Designing a nanobody against a heavy metal transport protein

How does a protein grip a site built from cysteines, glycines, small polar groups and carboxylates, with only a few greasy side chains among them? Every polar group that it buries gives up water and needs a new partner. That is the problem posed by our target, a heavy metal transport/detoxification protein from Ectothiorhodospiraceae.

The target sequence is: METVRIRIEGMSCAHCEASVREALESLPGVERVVSVSAEDDEAAVEGRPDPAMVAQRLEELGFTGMVTDD

The starting nanobody is: QVQLQESGGGLVQAGGSLRLTCALSERISDKYSLGWFRQPPGKEREFVASLNLRRGSTHYTDSVKGRFTISRDNAENTLYLQMNSLKTEDTAVYYCAAGGGASGLIEAYVEYWGQGTQVTVSS

The two are predicted to dock like this:
Amino acid sequence: METVRIRIEGMSCAHCEASVREALESLPGVERVVSVSAEDDEAAVEGRPDPAMVAQRLEELGFTGMVTDD
Amino acid sequence: QVQLQESGGGLVQAGGSLRLTCALSERISDKYSLGWFRQPPGKEREFVASLNLRRGSTHYTDSVKGRFTISRDNAENTLYLQMNSLKTEDTAVYYCAAGGGASGLIEAYVEYWGQGTQVTVSS
Repeated sequence: METVRIRIEGMSCAHCEASVREALESLPGVERVVSVSAEDDEAAVEGRPDPAMVAQRLEELGFTGMVTDD
Repeated sequence: QVQLQESGGGLVQAGGSLRLTCALSERISDKYSLGWFRQPPGKEREFVASLNLRRGSTHYTDSVKGRFTISRDNAENTLYLQMNSLKTEDTAVYYCAAGGGASGLIEAYVEYWGQGTQVTVSS
């Protein structure tokens, strides 16, 4: 099982983190959301989500997200 | 807890200008966007403008572009909205806000609200 890291801009507080967590949990290919951190501008998930779908879903919520290597 | 207080509202004739001021009780993390929403009479509150503190980027709703300018004074913890070429459609209670959003401040992610200041634009 692979851990995928996502850089996310626009998270300011715990409410933002909760919204991002819920959205990532609903994406095809995401087995589990490991972490969402507004402080680190980052989330981590286990699975193999489509990077384009990750970016689009986060943009629909008002964030800017990009799956990163490593 | 951050407290926001608006001032500068009032009655102005169409074509006129006002500058709204929002005082923050303390410095806020640069992970926030600061911004303005407004609630016209009998309508839902709507986004006006925001400033992303980390990137410095600004965002405006289409109906105010070219007429309104958002800015801040880092030294005084103060956010401004310069409103020029005012129209009767700009009549609303204006709220200062702080919260999340990458491409604009998003109402659902607003953590701190001001109490509002009335702007009335007469013809």

All structures and binding outcomes here are computed, not measured. Numbering runs sequentially along each chain, without an antibody scheme. Each trial mutates the best binder so far, called the reference.

Would we regret ordering K31R, A102G and A108R? In CDR1, binder Lys31 forms a salt bridge with target Asp41 and hydrogen bonds to the backbone of Ala38 and Glu39. In CDR3, Ala102 rests against target Glu9, Phe63 and Thr64, and the Ala108 backbone bonds to target His15. Probably so: predicted binding gets worse. The variant has no reliable placement, so we cannot tell which mutation is responsible.

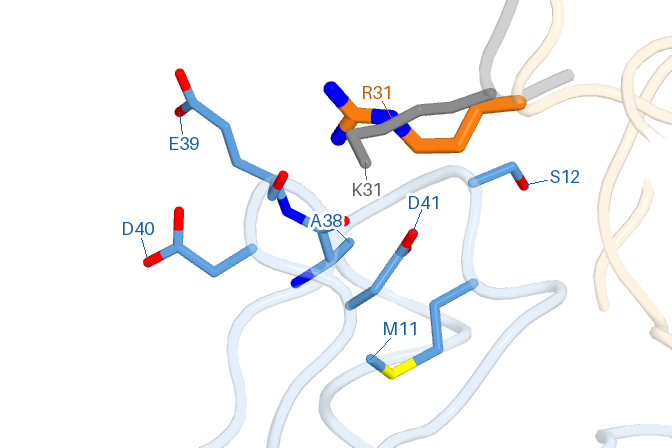
K31R, with the old side chain in gray, the new in orange, and target residues including Ala38, Glu39 and Asp41 in blue. Dashes in these pictures mark polar contacts in a single prediction; the discussion ignores those that don't recur across predictions.

Is it true that K31H with Y109F is predicted to bind more poorly than the reference? Lys31 pairs with target Asp41, while Tyr109 lies against target His15, Cys16, Ser19 and Phe63 and bonds to the Leu61 backbone. No, it is predicted to bind more strongly, and both mutations are kept. His31 retains the bonds to the target backbone and hydrogen bonds to Asp41. Phe109 still meets target Cys16, Ser19 and Phe63, although the binder's contacts with His15 and Leu61 lapse. The contacts alone do not explain the gain; perhaps the new side chains shed water more cheaply.

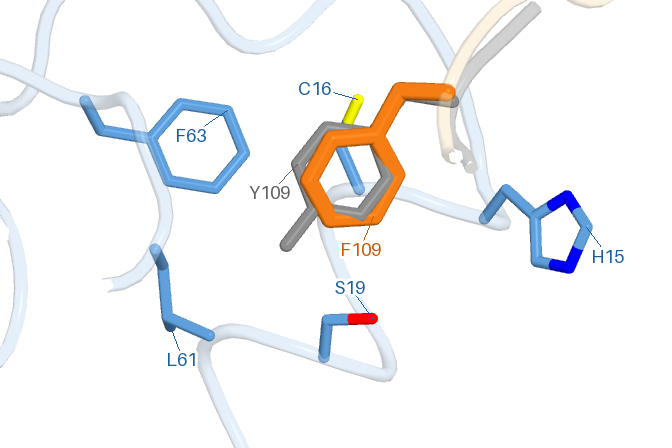
Y109F beside target His15, Cys16, Ser19, Leu61 and Phe63.

Do A102G and E111D make predicted binding stronger or weaker? Ala102 touches target Glu9, Phe63 and Thr64, and Glu111 leans on target Cys13. Much weaker, by prediction, and without a dependable structure. Both mutations remove a carbon, which may cost packing, and glycine may also loosen the loop.

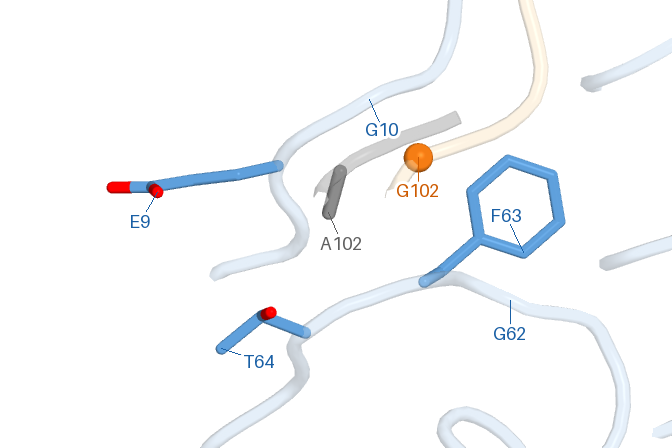
A102G near target Glu9, Gly62, Phe63 and Thr64.

So if we introduce A102F, S103P and A108I, does modelled binding go down? Besides its packing, Ala102 shares a backbone hydrogen bond with target Gly62, which Ser103 only grazes, and Ala108 now has no lasting partner. Yes, predicted binding drops sharply. No trustworthy pose emerges, so we can only suspect that this version of CDR3 cannot accommodate the three changes together.

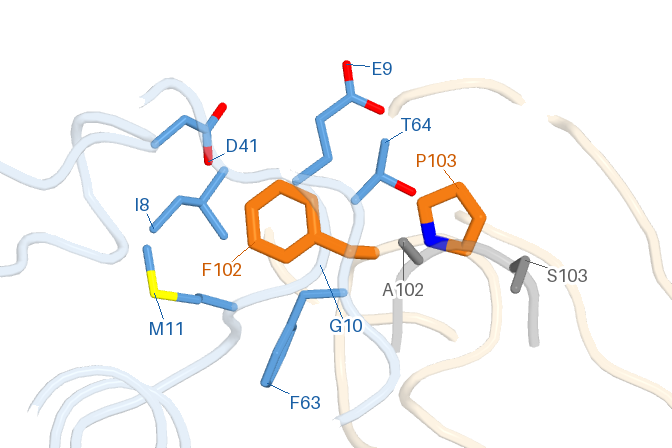
A102F and S103P laid onto the reference pose, near target Glu9, Phe63 and Thr64.

Are G104T, I106V and A108I mutations we would regret? Ile106 rests on target Gly62, while Gly104 and Ala108 make no consistent contact. No, predicted binding improves, and this variant becomes the reference. Thr104 brushes target Gly62, Val106 brushes target Leu61 and Gly62, and the Ile108 backbone restores the bond to target His15. With so little new packing, the added beta-branched residues may work by shaping the loop, though none can be credited alone.

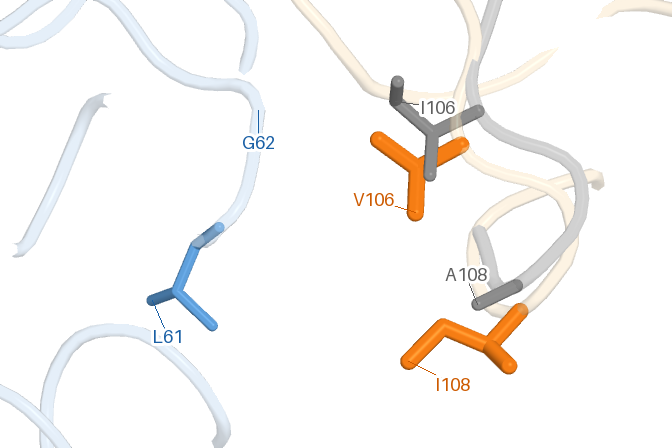
I106V and A108I with target Leu61 and Gly62.

Suppose a colleague thinks V106L with F109M has poorer computed binding: do you agree? Val106 skims target Leu61 and Gly62, and Phe109 now sits against target His15, Cys16, Ser19 and Phe63. The prediction agrees, by a wide margin, and offers no firm pose. A flexible methionine may be a poor substitute for a flat ring, although the leucine could also contribute.

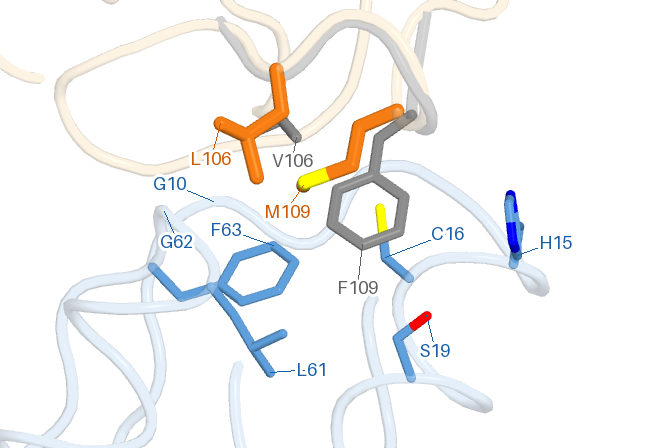
F109M and V106L overlaid on the reference pose, beside target His15, Cys16, Gly62 and Phe63.

Is the variant with R55E, G99R and F109Y expected to be stronger or weaker than the reference? Arg55, in CDR2, forms a salt bridge with target Glu9, Gly99 hardly reaches target Ser12, and Phe109 covers the patch around target Cys16. It is predicted to be far weaker, with no settled placement. Reversing the charge opposite Glu9 is a natural suspect, but this trial does not isolate it.

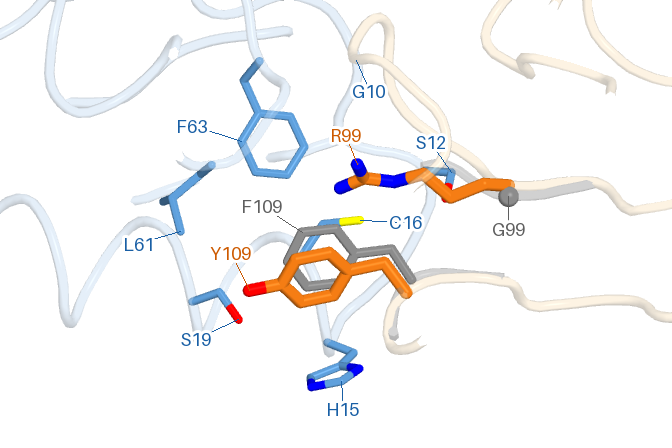
F109Y and G99R laid onto the reference pose, near target Ser12, His15 and Phe63.

If we make H31Q and G100D, does predicted binding fall? His31 bonds to target Asp41 and the Ala38 backbone, and the Gly100 backbone bonds to target Ser12. Yes, computed binding falls steeply, leaving the new contacts uncertain. Aspartate may crowd a close backbone approach, and glutamine may not reproduce the geometry of histidine.

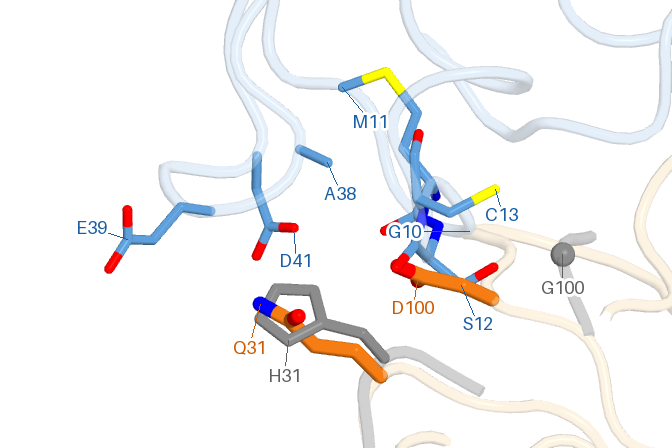
H31Q and G100D overlaid on the reference pose, near target Ser12, Ala38 and Asp41.

Would we be sorry to order H31Q, A102L and I108Q? His31 holds target Asp41, Ala102 lies against target Glu9, Phe63 and Thr64, and the Ile108 backbone bonds to target His15. Probably, since predicted binding is far worse and no clear pose forms. Gln31 has now appeared in two losses, but always in company, so its own effect remains unknown.

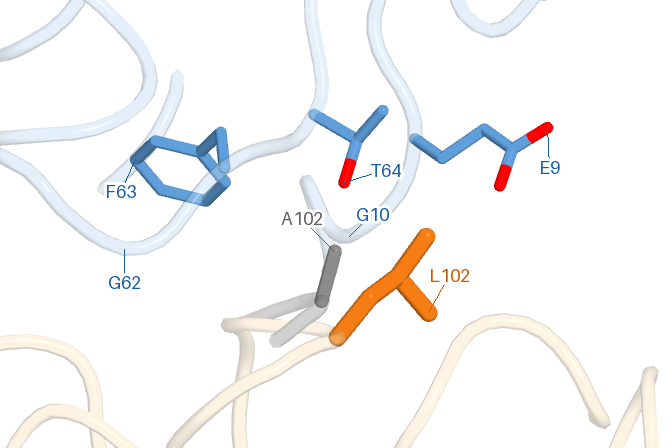
A102L beside target Glu9, Gly62, Phe63 and Thr64.

Would a colleague be justified in thinking that A102F with S103P is predicted to bind more poorly? Ala102 retains its packing and its backbone bond to target Gly62, and Ser103 now hydrogen bonds to target Glu59. No, predicted binding is far stronger, and both mutations join the reference. Phe102 lies against target Glu9 and Thr64, keeps the Gly62 bond and adds backbone bonds to Thr64, which Pro103 lightly touches. Binder Phe109 gains target Leu61, and Glu111 regains target Cys13.

Proline may hold the backbone in a shape suited to pairing with the target strand. Notice that the earlier, unsuccessful variant carrying this pair differs only in having Gly104 and Ile106. The pair's value therefore appears to depend on Thr104, Val106 or both.

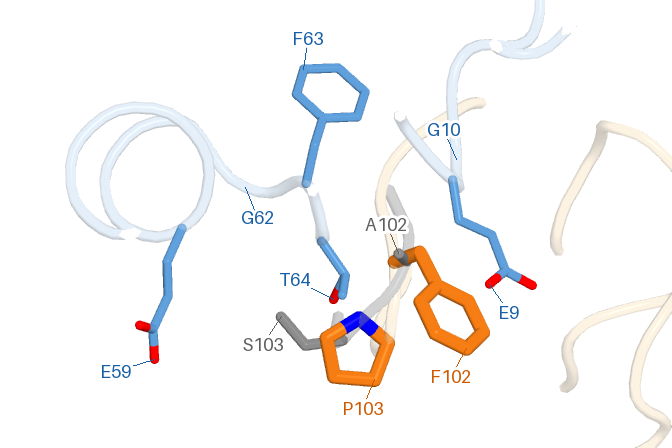
A102F and S103P with target Glu9, Glu59, Gly62 and Thr64.

Are G101L and F102Y expected to strengthen or weaken the binder? Gly101 pairs backbone to backbone with target Gly10, and Phe102 lies along target Glu9 and Thr64. They weaken predicted binding greatly, and the placement becomes unreliable. Leucine may not fit where the two backbones meet, and the added hydroxyl could carry its own cost.

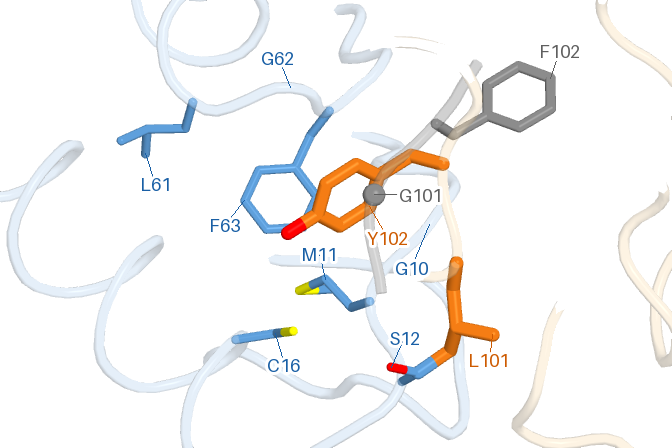
F102Y and G101L near target Gly10, Gly62 and Phe63.

So does computed binding go down with G99D, F102L and E111D? Gly99 grazes target Ser12, Phe102 meets target Glu9 and Thr64, and Glu111 touches target Cys13. Yes, it drops a long way in the prediction. Lacking a credible pose, we can only suggest that the lost ring, the shorter acid or the extra negative charge is unwelcome.

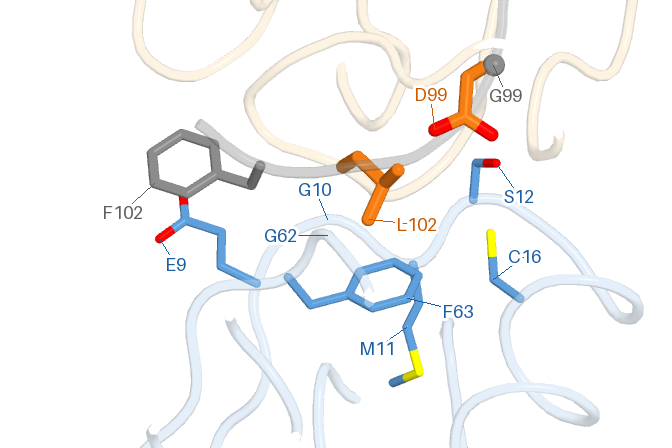
F102L and G99D laid onto the reference pose, near target Glu9, Ser12 and Phe63.

Is H31R with F102G and F109Y an order we would regret? His31 bonds to target Ala38 and Asp41, Phe102 covers target Glu9 and Thr64, and Phe109 nestles among target His15, Cys16, Ser19, Leu61 and Phe63. Probably: modelled binding is much worse, with no definite pose. Glycine removes a whole ring, and tyrosine returns a hydroxyl to a patch that may suit plain phenylalanine better.

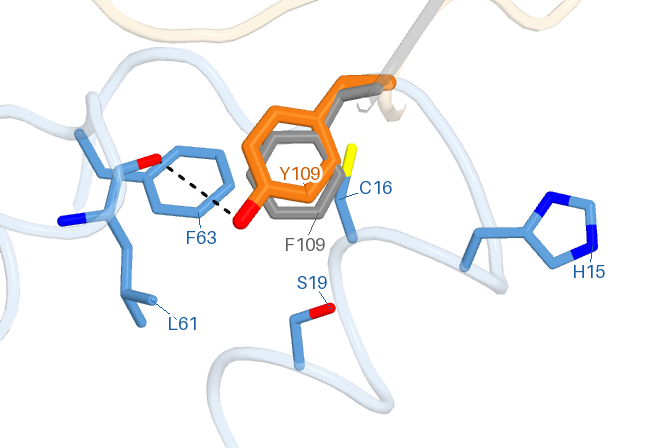
F109Y among target His15, Cys16, Ser19, Leu61 and Phe63.

Is it true that H31I, G99A and F102K give poorer modelled binding? His31 bonds to target Ala38 and Asp41, Gly99 skims target Ser12, and Phe102 rests on target Glu9 and Thr64. Yes, far poorer by prediction, and the contacts are unresolved. An isoleucine side chain cannot make hydrogen bonds, and any attraction between lysine and target Glu9 apparently fails to compensate.

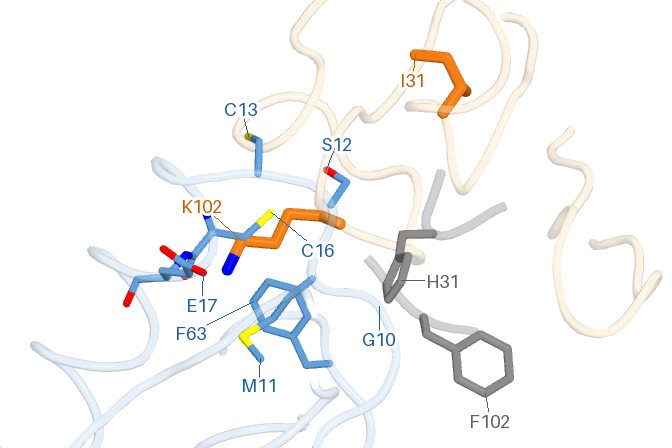
F102K and H31I overlaid on the reference pose, with target Gly10, Cys13, Glu17 and Phe63.

Is computed binding stronger or weaker with G100N and G101N? These glycines bond through their backbones to target Ser12 and Gly10, respectively. Far weaker, the prediction says, and no convincing pose remains. Only the glycines change in this trial, which suggests that at least one needs its small size or unusual backbone freedom.

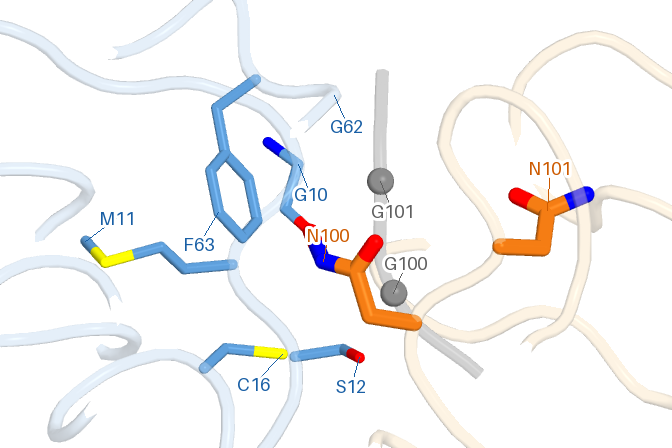
G100N and G101N beside target Gly10, Met11 and Ser12.

If we introduce G101Q and F109I, do we lose modelled binding? Gly101 pairs with target Gly10, and Phe109 spans the patch that includes target His15 and Phe63. Yes, the predicted loss is large, with the geometry left in doubt. Glutamine may force the backbones apart, while branched isoleucine may cover the patch less well than a ring.

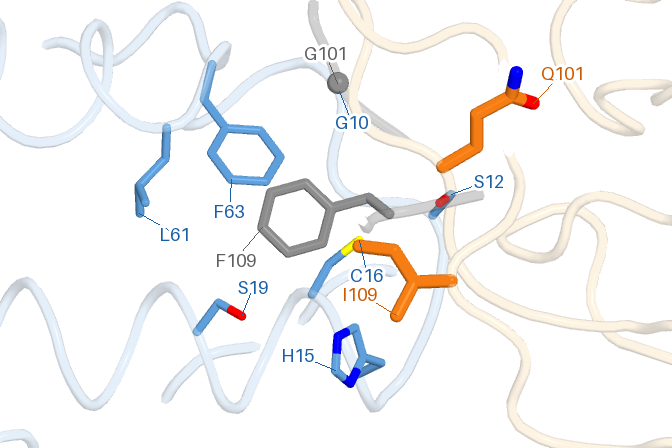
F109I and G101Q near target Gly10, His15, Leu61 and Phe63.

Would ordering G100L with V106Y be a cause for regret? The Gly100 backbone bonds to target Ser12, and Val106 now rests on target Gly62. Probably, as computed binding is far worse. There is no secure pose to inspect, but both mutations add bulk close to target loops, so crowding is plausible.

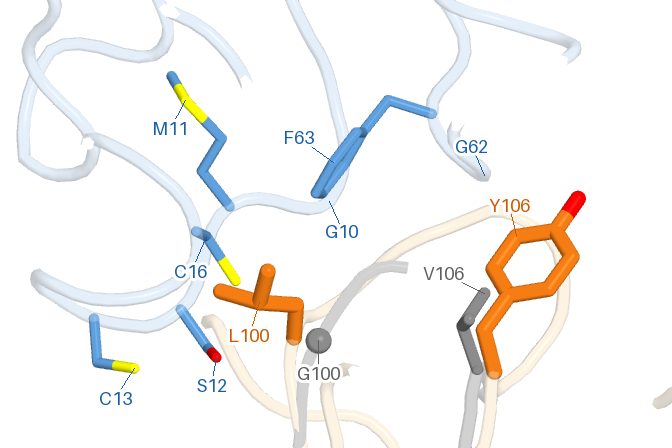
G100L and V106Y laid onto the reference pose, near target Ser12, Cys13 and Gly62.

Should we believe a colleague who says that Y32F with G99A is expected to bind more poorly? Tyr32 lies against target Ser12, which Gly99 just reaches. Yes, predicted binding is much poorer, and the binder finds no clear position. The old contacts do not explain so large an effect from removing a hydroxyl and adding a methyl group.

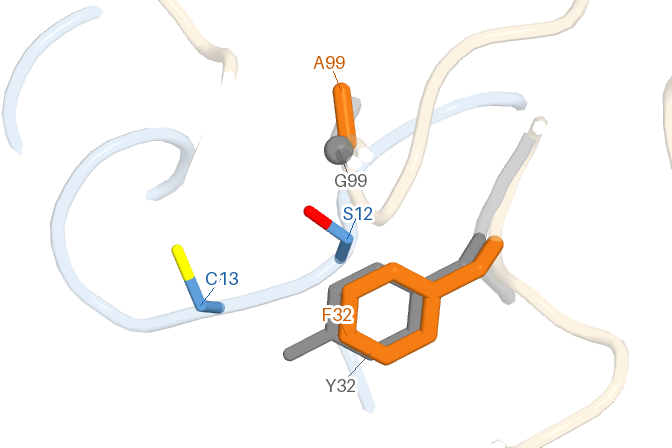
Y32F and G99A overlaid on the reference pose, beside target Ser12 and Cys13.

The best design overall carries K31H, A102F, S103P, G104T, I106V, A108I and Y109F. It is predicted to bind far better than the starting nanobody, with moderate confidence in the modelled interface.

Its sequence is: QVQLQESGGGLVQAGGSLRLTCALSERISDHYSLGWFRQPPGKEREFVASLNLRRGSTHYTDSVKGRFTISRDNAENTLYLQMNSLKTEDTAVYYCAAGGGFPTLVEIFVEYWGQGTQVTVSS

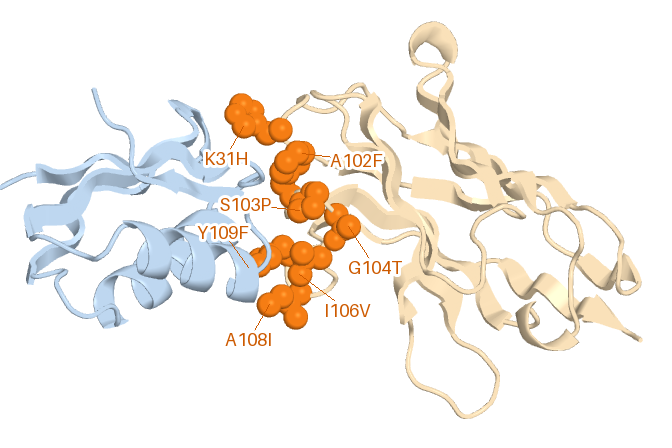
The final complex, with the target in pale blue, the binder in pale orange and the mutated side chains as orange spheres.

What, then, does this target want? The predictions favor a CDR3 that offers its backbone: Gly100 to target Ser12, Gly101 to target Gly10, Phe102 to target Gly62 and Thr64, and Ile108 to target His15. They favor phenylalanine at binder position 109, against target His15, Cys16, Ser19, Leu61 and Phe63, and another at 102 when Pro103, Thr104 and Val106 accompany it. The target's acids find partners in binder His31 and Arg54 for Asp41, and binder Arg55 for Glu9, while binder Tyr32 and Glu111 cover target Ser12 and Cys13.

The predictions disfavor variants that add side chains at binder glycines 99 to 101, replace either phenylalanine or set an acid opposite target Glu9. Because every trial combines mutations, these are inferences about individual positions, and a change that fares badly in one loop may deserve another try once its neighbors have changed.